Engineer: A lone histidine sits among the helices, strands and loops of this site on a UspA domain-containing protein from unclassified Massilia. The binder is a nanobody, and numbering is sequential along each chain.

The target is MPNAILLPTDGNPRAAPAIERCMRLARAHAATVIGLYLLPCEDLSTPEDHSYLPERERPASIIRARDELCAVKAAAAQAGVPCVVLTRCGASPYDAAISAALERQCDLIFLDAMERAPDGGELAALEQSGLELAGATVSRQES

The starting nanobody is QVQLQESGGGLVQPGGSLRLSCAASGTAISLLTMGWYRQAPGKERELVASIFTRGRKYYAESVEGRFTISRDNVKNTLYLQMNSLKPEDTAMYYCRDLIYGSWGQGTQVTVSS

Computed backbone of the complex, before any changes:
Amino acid sequence: MPNAILLPTDGNPRAAPAIERCMRLARAHAATVIGLYLLPCEDLSTPEDHSYLPERERPASIIRARDELCAVKAAAAQAGVPCVVLTRCGASPYDAAISAALERQCDLIFLDAMERAPDGGELAALEQSGLELAGATVSRQES
Amino acid sequence: QVQLQESGGGLVQPGGSLRLSCAASGTAISLLTMGWYRQAPGKERELVASIFTRGRKYYAESVEGRFTISRDNVKNTLYLQMNSLKPEDTAMYYCRDLIYGSWGQGTQVTVSS
Repeated sequence: MPNAILLPTDGNPRAAPAIERCMRLARAHAATVIGLYLLPCEDLSTPEDHSYLPERERPASIIRARDELCAVKAAAAQAGVPCVVLTRCGASPYDAAISAALERQCDLIFLDAMERAPDGGELAALEQSGLELAGATVSRQES
Repeated sequence: QVQLQESGGGLVQPGGSLRLSCAASGTAISLLTMGWYRQAPGKERELVASIFTRGRKYYAESVEGRFTISRDNVKNTLYLQMNSLKPEDTAMYYCRDLIYGSWGQGTQVTVSS
């Protein structure tokens, strides 16, 4: 039985149906969902100089994170699924998701709530992580 | 949208075996989380077994050690091998895409003397 499912999100405006599918999967397996909001870790300045840090965009992104994670918890409550939420940031959103999943001892990552599907290198990293994958994000886009 | 069609159900004596098949089309099952559900008379559908894209398998406690889920990605077919069948396993068995929720039509398994 899977113990925990990592559900990464990044503010995708079409995430709600994917979140609901994740909760159904978790309910069917009696699993906990770990909701993860991935903040952009834009950097902010050129590599040569930290004084070029970005403008004050951080409060808006924090508000979006709170709103998204509240929606995730509400969906979990509606589905009767135990849920914990957290925020991370990293150079690659899928690397951050893998790290969070391993740290929280998740059995699998549900991929359909992110705005962008993993590219080939990101998919290779997901495969090398040993974590199970759920969702249809590996669909071919080029056909 | 995946299309699913089950087969392989039937009447079997206690202790016997059956293998259910679920032919899939429209989407490669290697890209999906697939599962088998069953519904006994008067009960709700329950998940019996599932298989994830990397091949990790999960089983309900009531069937663990007796049932094996598997798939053939070339034939695009999901299987449920059911061994040591008991009268309590009598149910309609359904194949399902656990991500998008598509169901097959079901195949009846009856275990009786």

Analyst: That is target His29, which starts out against the binder's framework Leu47 and CDR2. Every structure and outcome here is computed, with nothing measured. Each trial is compared with the baseline, the best design so far.

Engineer: Where does binding stand with binder Arg54 to Asn in CDR2 and Ile99 to Leu in CDR3?

Analyst: Far behind the baseline, by prediction. Arg54 hydrogen-bonds to target Glu127's backbone and lies against Glu132, while Ile99 touches target Ala134 and Gly135. The variant has no reliable placement, and this trial alone cannot separate the changes.

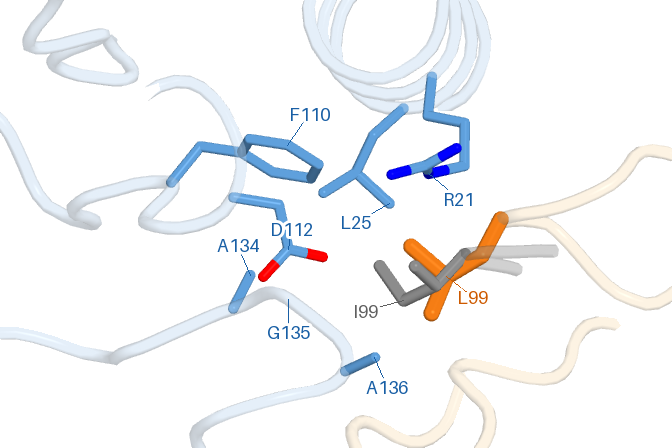
Ile99 to Leu near target Ala134 and Gly135, with the old side chain gray, the new orange and target residues blue. In every panel, a dashed line is a polar contact in that particular model; the discussion ignores those that don't recur across predictions.

Engineer: Do Phe52 to Leu and Arg56 to Leu, both in CDR2, damage binding?

Analyst: They do, severely, in the prediction. Phe52 nestles among target Leu25, His29, Leu108, Glu132 and Ala134, and Arg56 makes a backbone hydrogen bond to Glu132. No dependable complex emerges, and either change could be responsible.

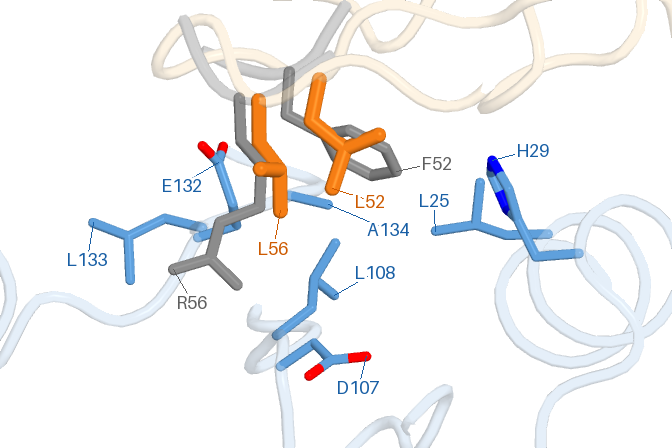
Phe52 to Leu and Arg56 to Leu, with target His29, Leu108 and Glu132.

Engineer: Up, down or flat after Leu31 to Ile in CDR1 and Ser50 to Arg in CDR2?

Analyst: Predicted binding is far down, with the pose uncertain. Leu31 only grazes the target, whereas Ser50 hydrogen-bonds to target His29. Arginine may be too long there, though it is not tested alone.

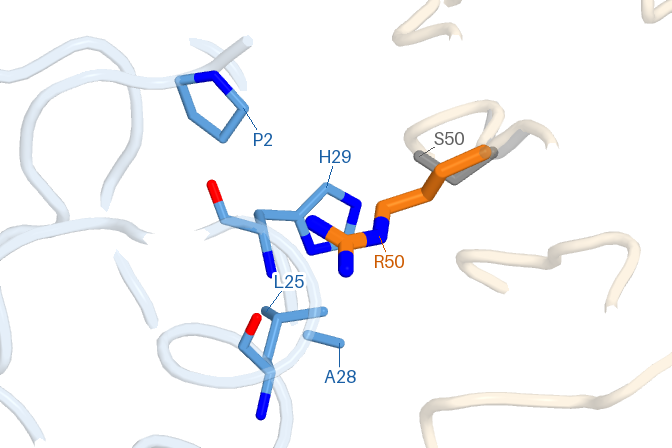
Ser50 to Arg, overlaid on the earlier pose beside target Ala28 and His29.

Engineer: Does Arg54 to Asn alone make a better binder?

Analyst: No, a far worse one is predicted, again without a settled pose. This change could account for the first trial by itself. Asparagine probably lacks the reach and positive charge that suit target Glu127 and Glu132.

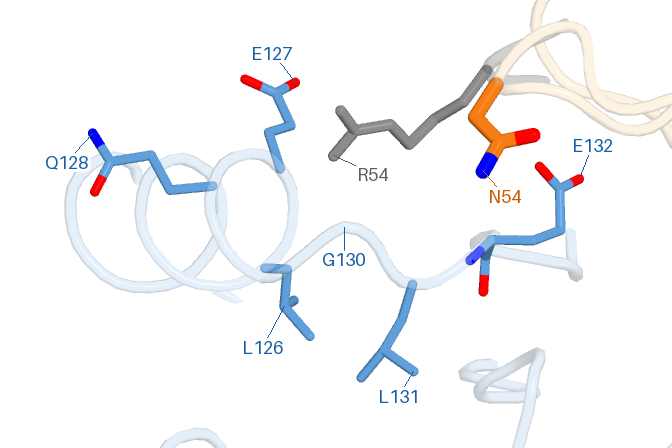
Arg54 to Asn near target Glu127 and Glu132.

Engineer: Would Ile99 to Val count as affinity maturation?

Analyst: No, computed affinity stays about flat. The smaller side chain trades target Ala134 and Gly135 for Arg21 and Phe110, apparently an even exchange. Ile99 stays.

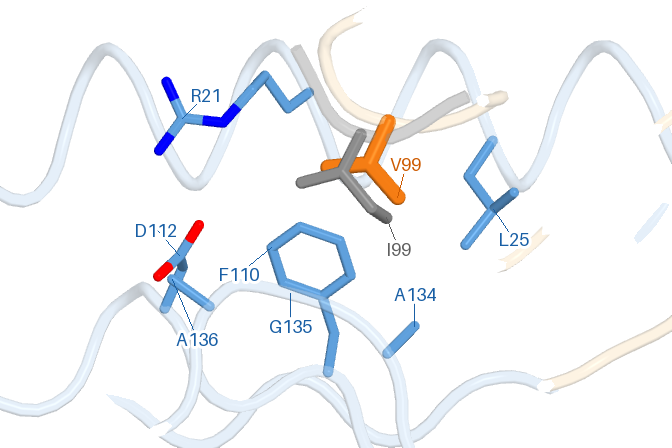
Ile99 to Val among target Arg21, Phe110, Ala134 and Gly135.

Engineer: Where does Gly55 to Ser, in CDR2, stand?

Analyst: About level with the baseline in predicted binding. Both residues merely brush target Glu132, so the hydroxyl seems to add little. Gly55 stays.

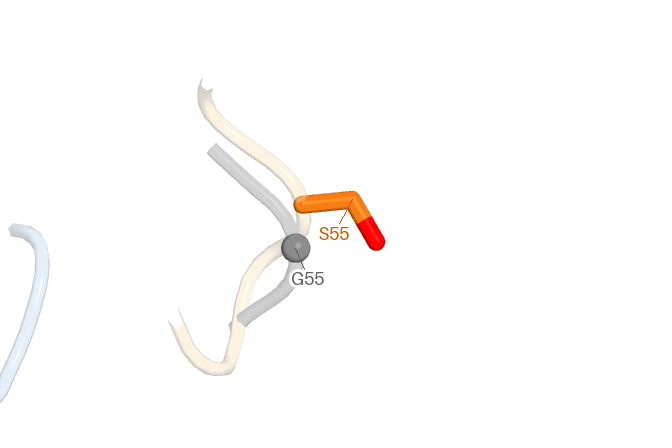
Gly55 to Ser, with no target residue close enough to draw.

Engineer: Assess whether Arg54 to His damages binding.

Analyst: It does; modelled binding suffers greatly, and the pose becomes unreliable. Like asparagine, histidine is shorter than arginine and mostly neutral, which again suggests this acidic stretch prefers a long, positive side chain.

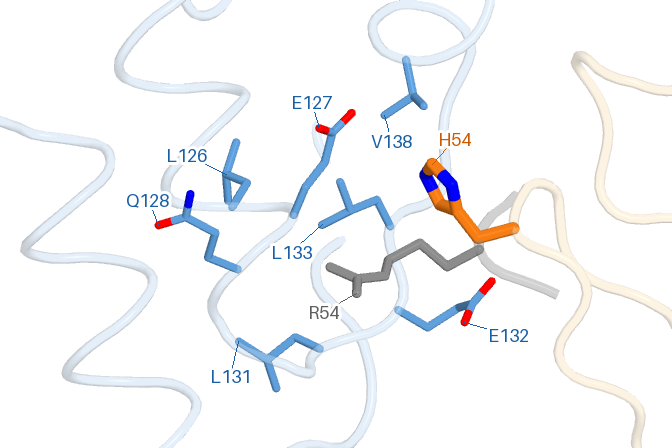
Arg54 to His near target Glu127 and Glu132.

Engineer: Up, down or flat after Phe52 to Tyr?

Analyst: Down, the prediction says, with no trustworthy placement. The ring remains, but its added hydroxyl may fit poorly in the largely nonpolar space by target Leu25 and Leu108.

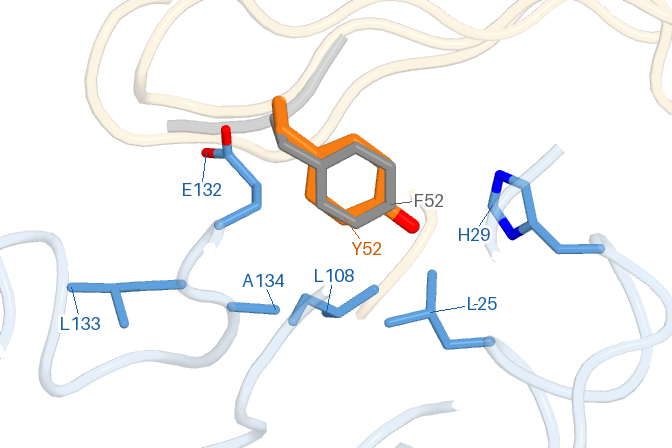
Phe52 to Tyr among target Leu25, His29 and Leu108.

Engineer: Does Thr33 to Ile, in CDR1, make a better binder?

Analyst: Yes, it is predicted to. Thr33 only skims target Leu25, Leu133 and Ala134, while isoleucine rests firmly against Leu25. That hydrophobic pairing plausibly outweighs binder Ile99 losing target Gly135. Ile33 joins the baseline.

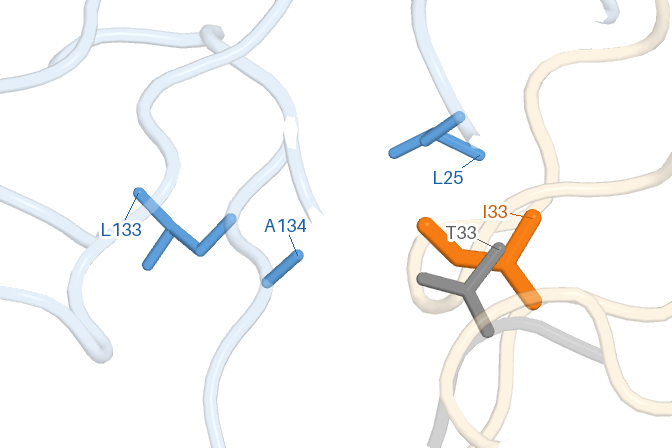
Thr33 to Ile beside target Leu25, Leu133 and Ala134.

Engineer: Would Leu31 to His with Phe52 to Arg mature affinity?

Analyst: No, expected affinity erodes sharply, and no clear pose remains. Leu31 has no stable contact here, while Phe52 meets target His29, Leu108 and Glu132. Burying a charge in the ring's place could be costly, but the changes are not separated.

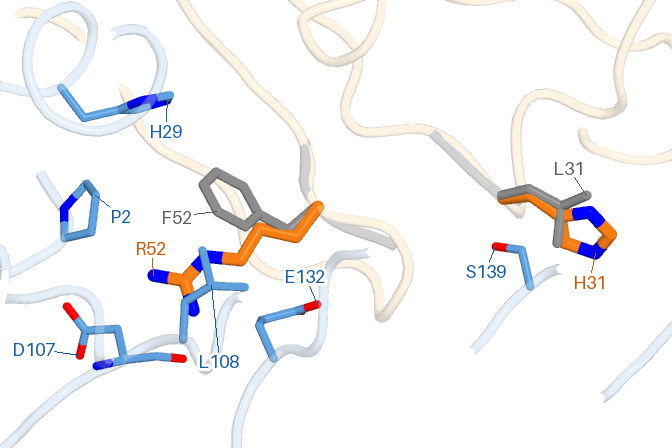
Phe52 to Arg and Leu31 to His, overlaid on the earlier pose with target His29, Leu108 and Ser139.

Engineer: Where does Phe52 to Ile with Tyr58 to Lys, also in CDR2, stand?

Analyst: Far behind the baseline in computed binding, with its placement unresolved. The pair removes both the ring beside target His29 and the ring covering target Met1 and Pro2. Their shares of the loss are unknown.

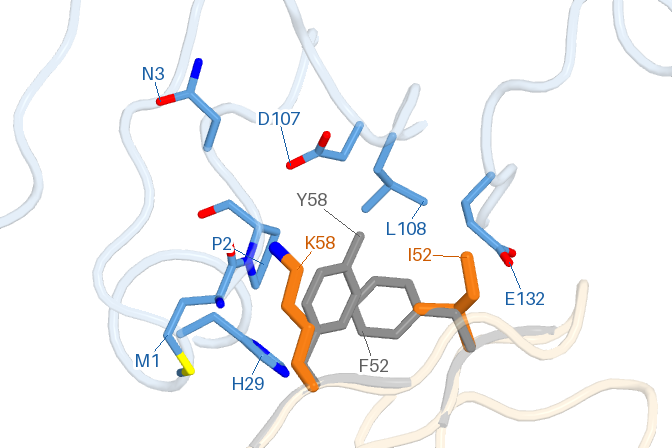
Phe52 to Ile and Tyr58 to Lys, overlaid on the earlier pose with target Met1, Pro2 and His29.

Engineer: Do Thr53 to Pro in CDR2 and Leu98 to Ile in CDR3 damage binding?

Analyst: They don't; predicted binding improves. Proline gives up Thr53's hydrogen bonds to target Glu132 and Leu133 and just grazes Ser139, and binder Arg56 loses Glu132. Ile98 keeps the contact with target Leu25. Meanwhile binder Ile99 gains target Arg21 and Leu25, and binder Tyr100 gains a hydrogen bond to Arg21. A better-seated CDR3 may explain it, though neither change earns credit alone. Both enter the baseline.

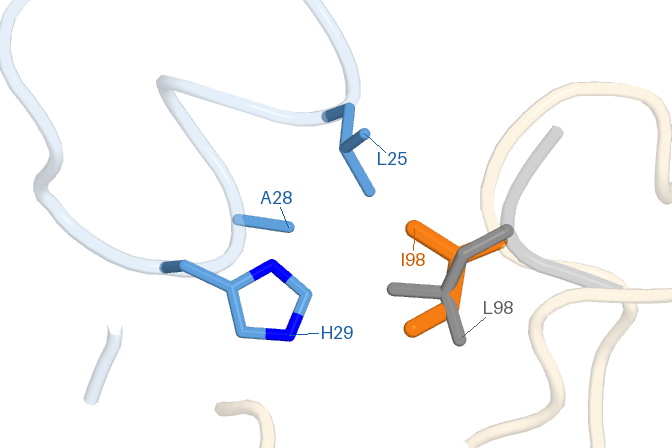
Leu98 to Ile beside target Leu25, Ala28 and His29.

Engineer: Up, down or flat after Phe52 to Ile alone?

Analyst: Far down, by prediction. Isoleucine keeps target Glu132 but loses His29 and Leu108, and binder Ile99 leaves target Leu25. Contacts gained by binder Leu47 and Arg56 do not compensate. The flat ring seems to span a space that isoleucine cannot.

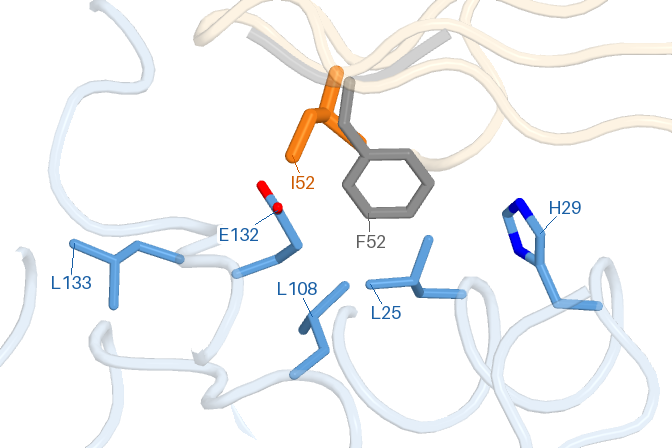
Phe52 to Ile among target His29, Leu108 and Glu132.

Engineer: Does Ser50 to Tyr make a better binder?

Analyst: No, the prediction is a far worse one, lacking a credible pose. Serine sits against target His29 and hydrogen-bonds to it. Tyrosine, like arginine earlier, is probably too bulky for that gap.

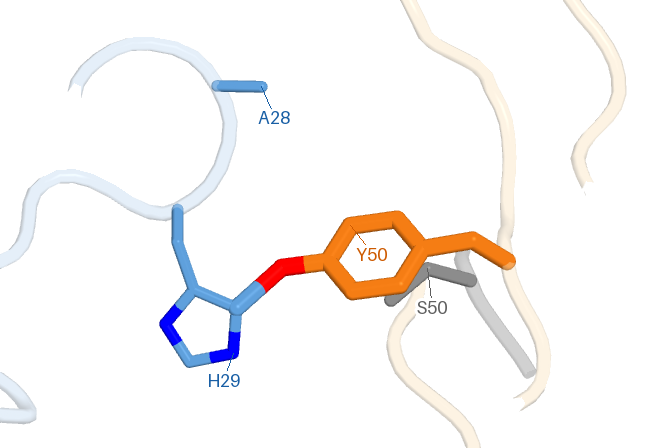
Ser50 to Tyr beside target Ala28 and His29.

Engineer: Is Leu32 to Asp, in CDR1, an affinity-maturing change?

Analyst: No, it erodes predicted affinity. Neither residue has a lasting target contact, so the effect looks indirect. Binder Ile33 gains target Ala134, but binder Tyr100 loses its hydrogen bond to target Arg21. The contacts don't reveal why.

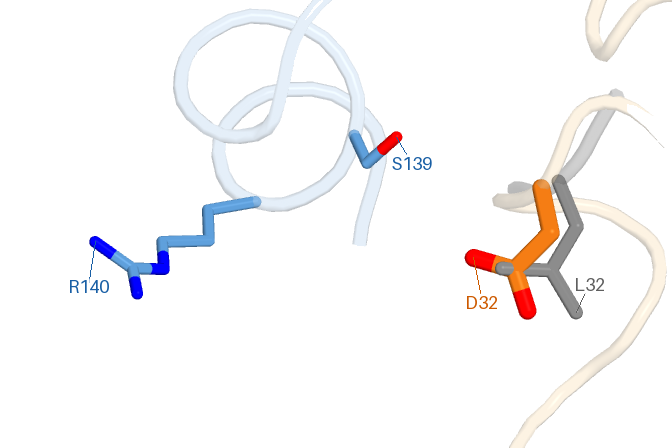
Leu32 to Asp near target Ser139 and Arg140.

Engineer: Where does Tyr100 to Asp, in CDR3, stand?

Analyst: Ahead of the baseline in modelled binding. Tyrosine leans on and hydrogen-bonds to target Arg21, whereas aspartate forms salt bridges with both Arg21 and Arg24. Matching their charge likely drives the gain. Elsewhere, binder Leu47 gains target Met1 and binder Tyr58 loses target His29. Asp100 is carried forward.

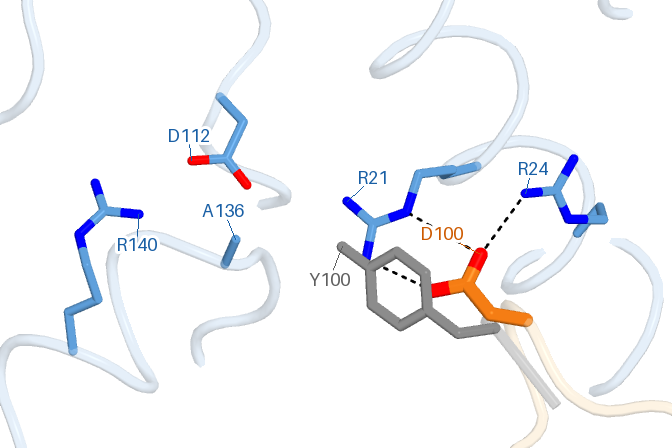
Tyr100 to Asp with target Arg21 and Arg24.

Engineer: Assess whether Leu31 to Lys damages binding.

Analyst: It doesn't; predicted binding is about stable. Leu31's backbone hydrogen bond to target Ser139 disappears, while binder Ile98 gains target His29. This side chain seems to contribute little, and Leu31 stays.

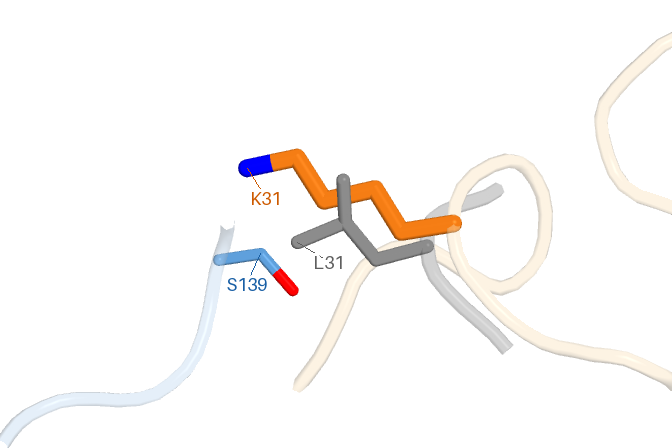
Leu31 to Lys near target Ser139.

Engineer: Which design is best overall?

Analyst: The one carrying Thr33 to Ile, Thr53 to Pro, Leu98 to Ile and Tyr100 to Asp. Its predicted binding is far better than the start's, with moderate confidence in the interface.

Its sequence is QVQLQESGGGLVQPGGSLRLSCAASGTAISLLIMGWYRQAPGKERELVASIFPRGRKYYAESVEGRFTISRDNVKNTLYLQMNSLKPEDTAMYYCRDIIDGSWGQGTQVTVSS

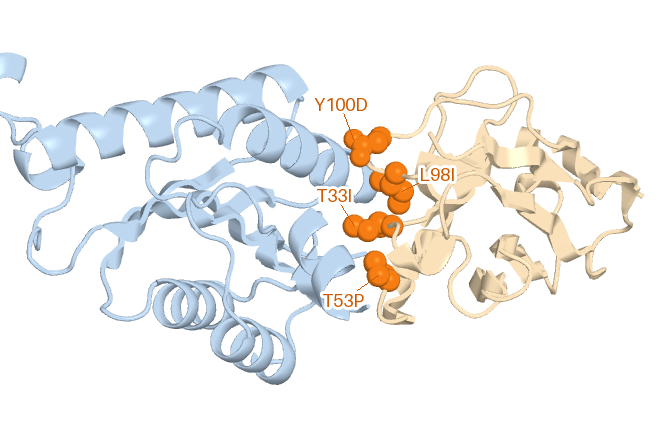
The final complex, with the target pale blue, the binder pale orange and changed side chains as orange spheres.

Engineer: What does this target want from a binder?

Analyst: Around target His29, the predictions favor a small hydrogen-bonding residue at binder position 50 and phenylalanine at 52, which also reaches target Leu108 and Glu132. Binder Leu47 and Tyr58 cover the target's N-terminus, though neither is tested alone. Target Leu25 suits branched hydrophobic side chains such as binder Ile33 and Ile99, and Pro53 with Ile98 is favored as a pair.

Charges should complement the target: aspartate at binder position 100 for target Arg21 and Arg24, and arginine at 54 for the glutamates, ending in a salt bridge with target Glu142. Binder positions 31 and 55 look more tolerant. The predictions argue against bulk at 50, an aliphatic residue or added hydroxyl at 52, shorter neutral residues at 54, and aspartate at 32.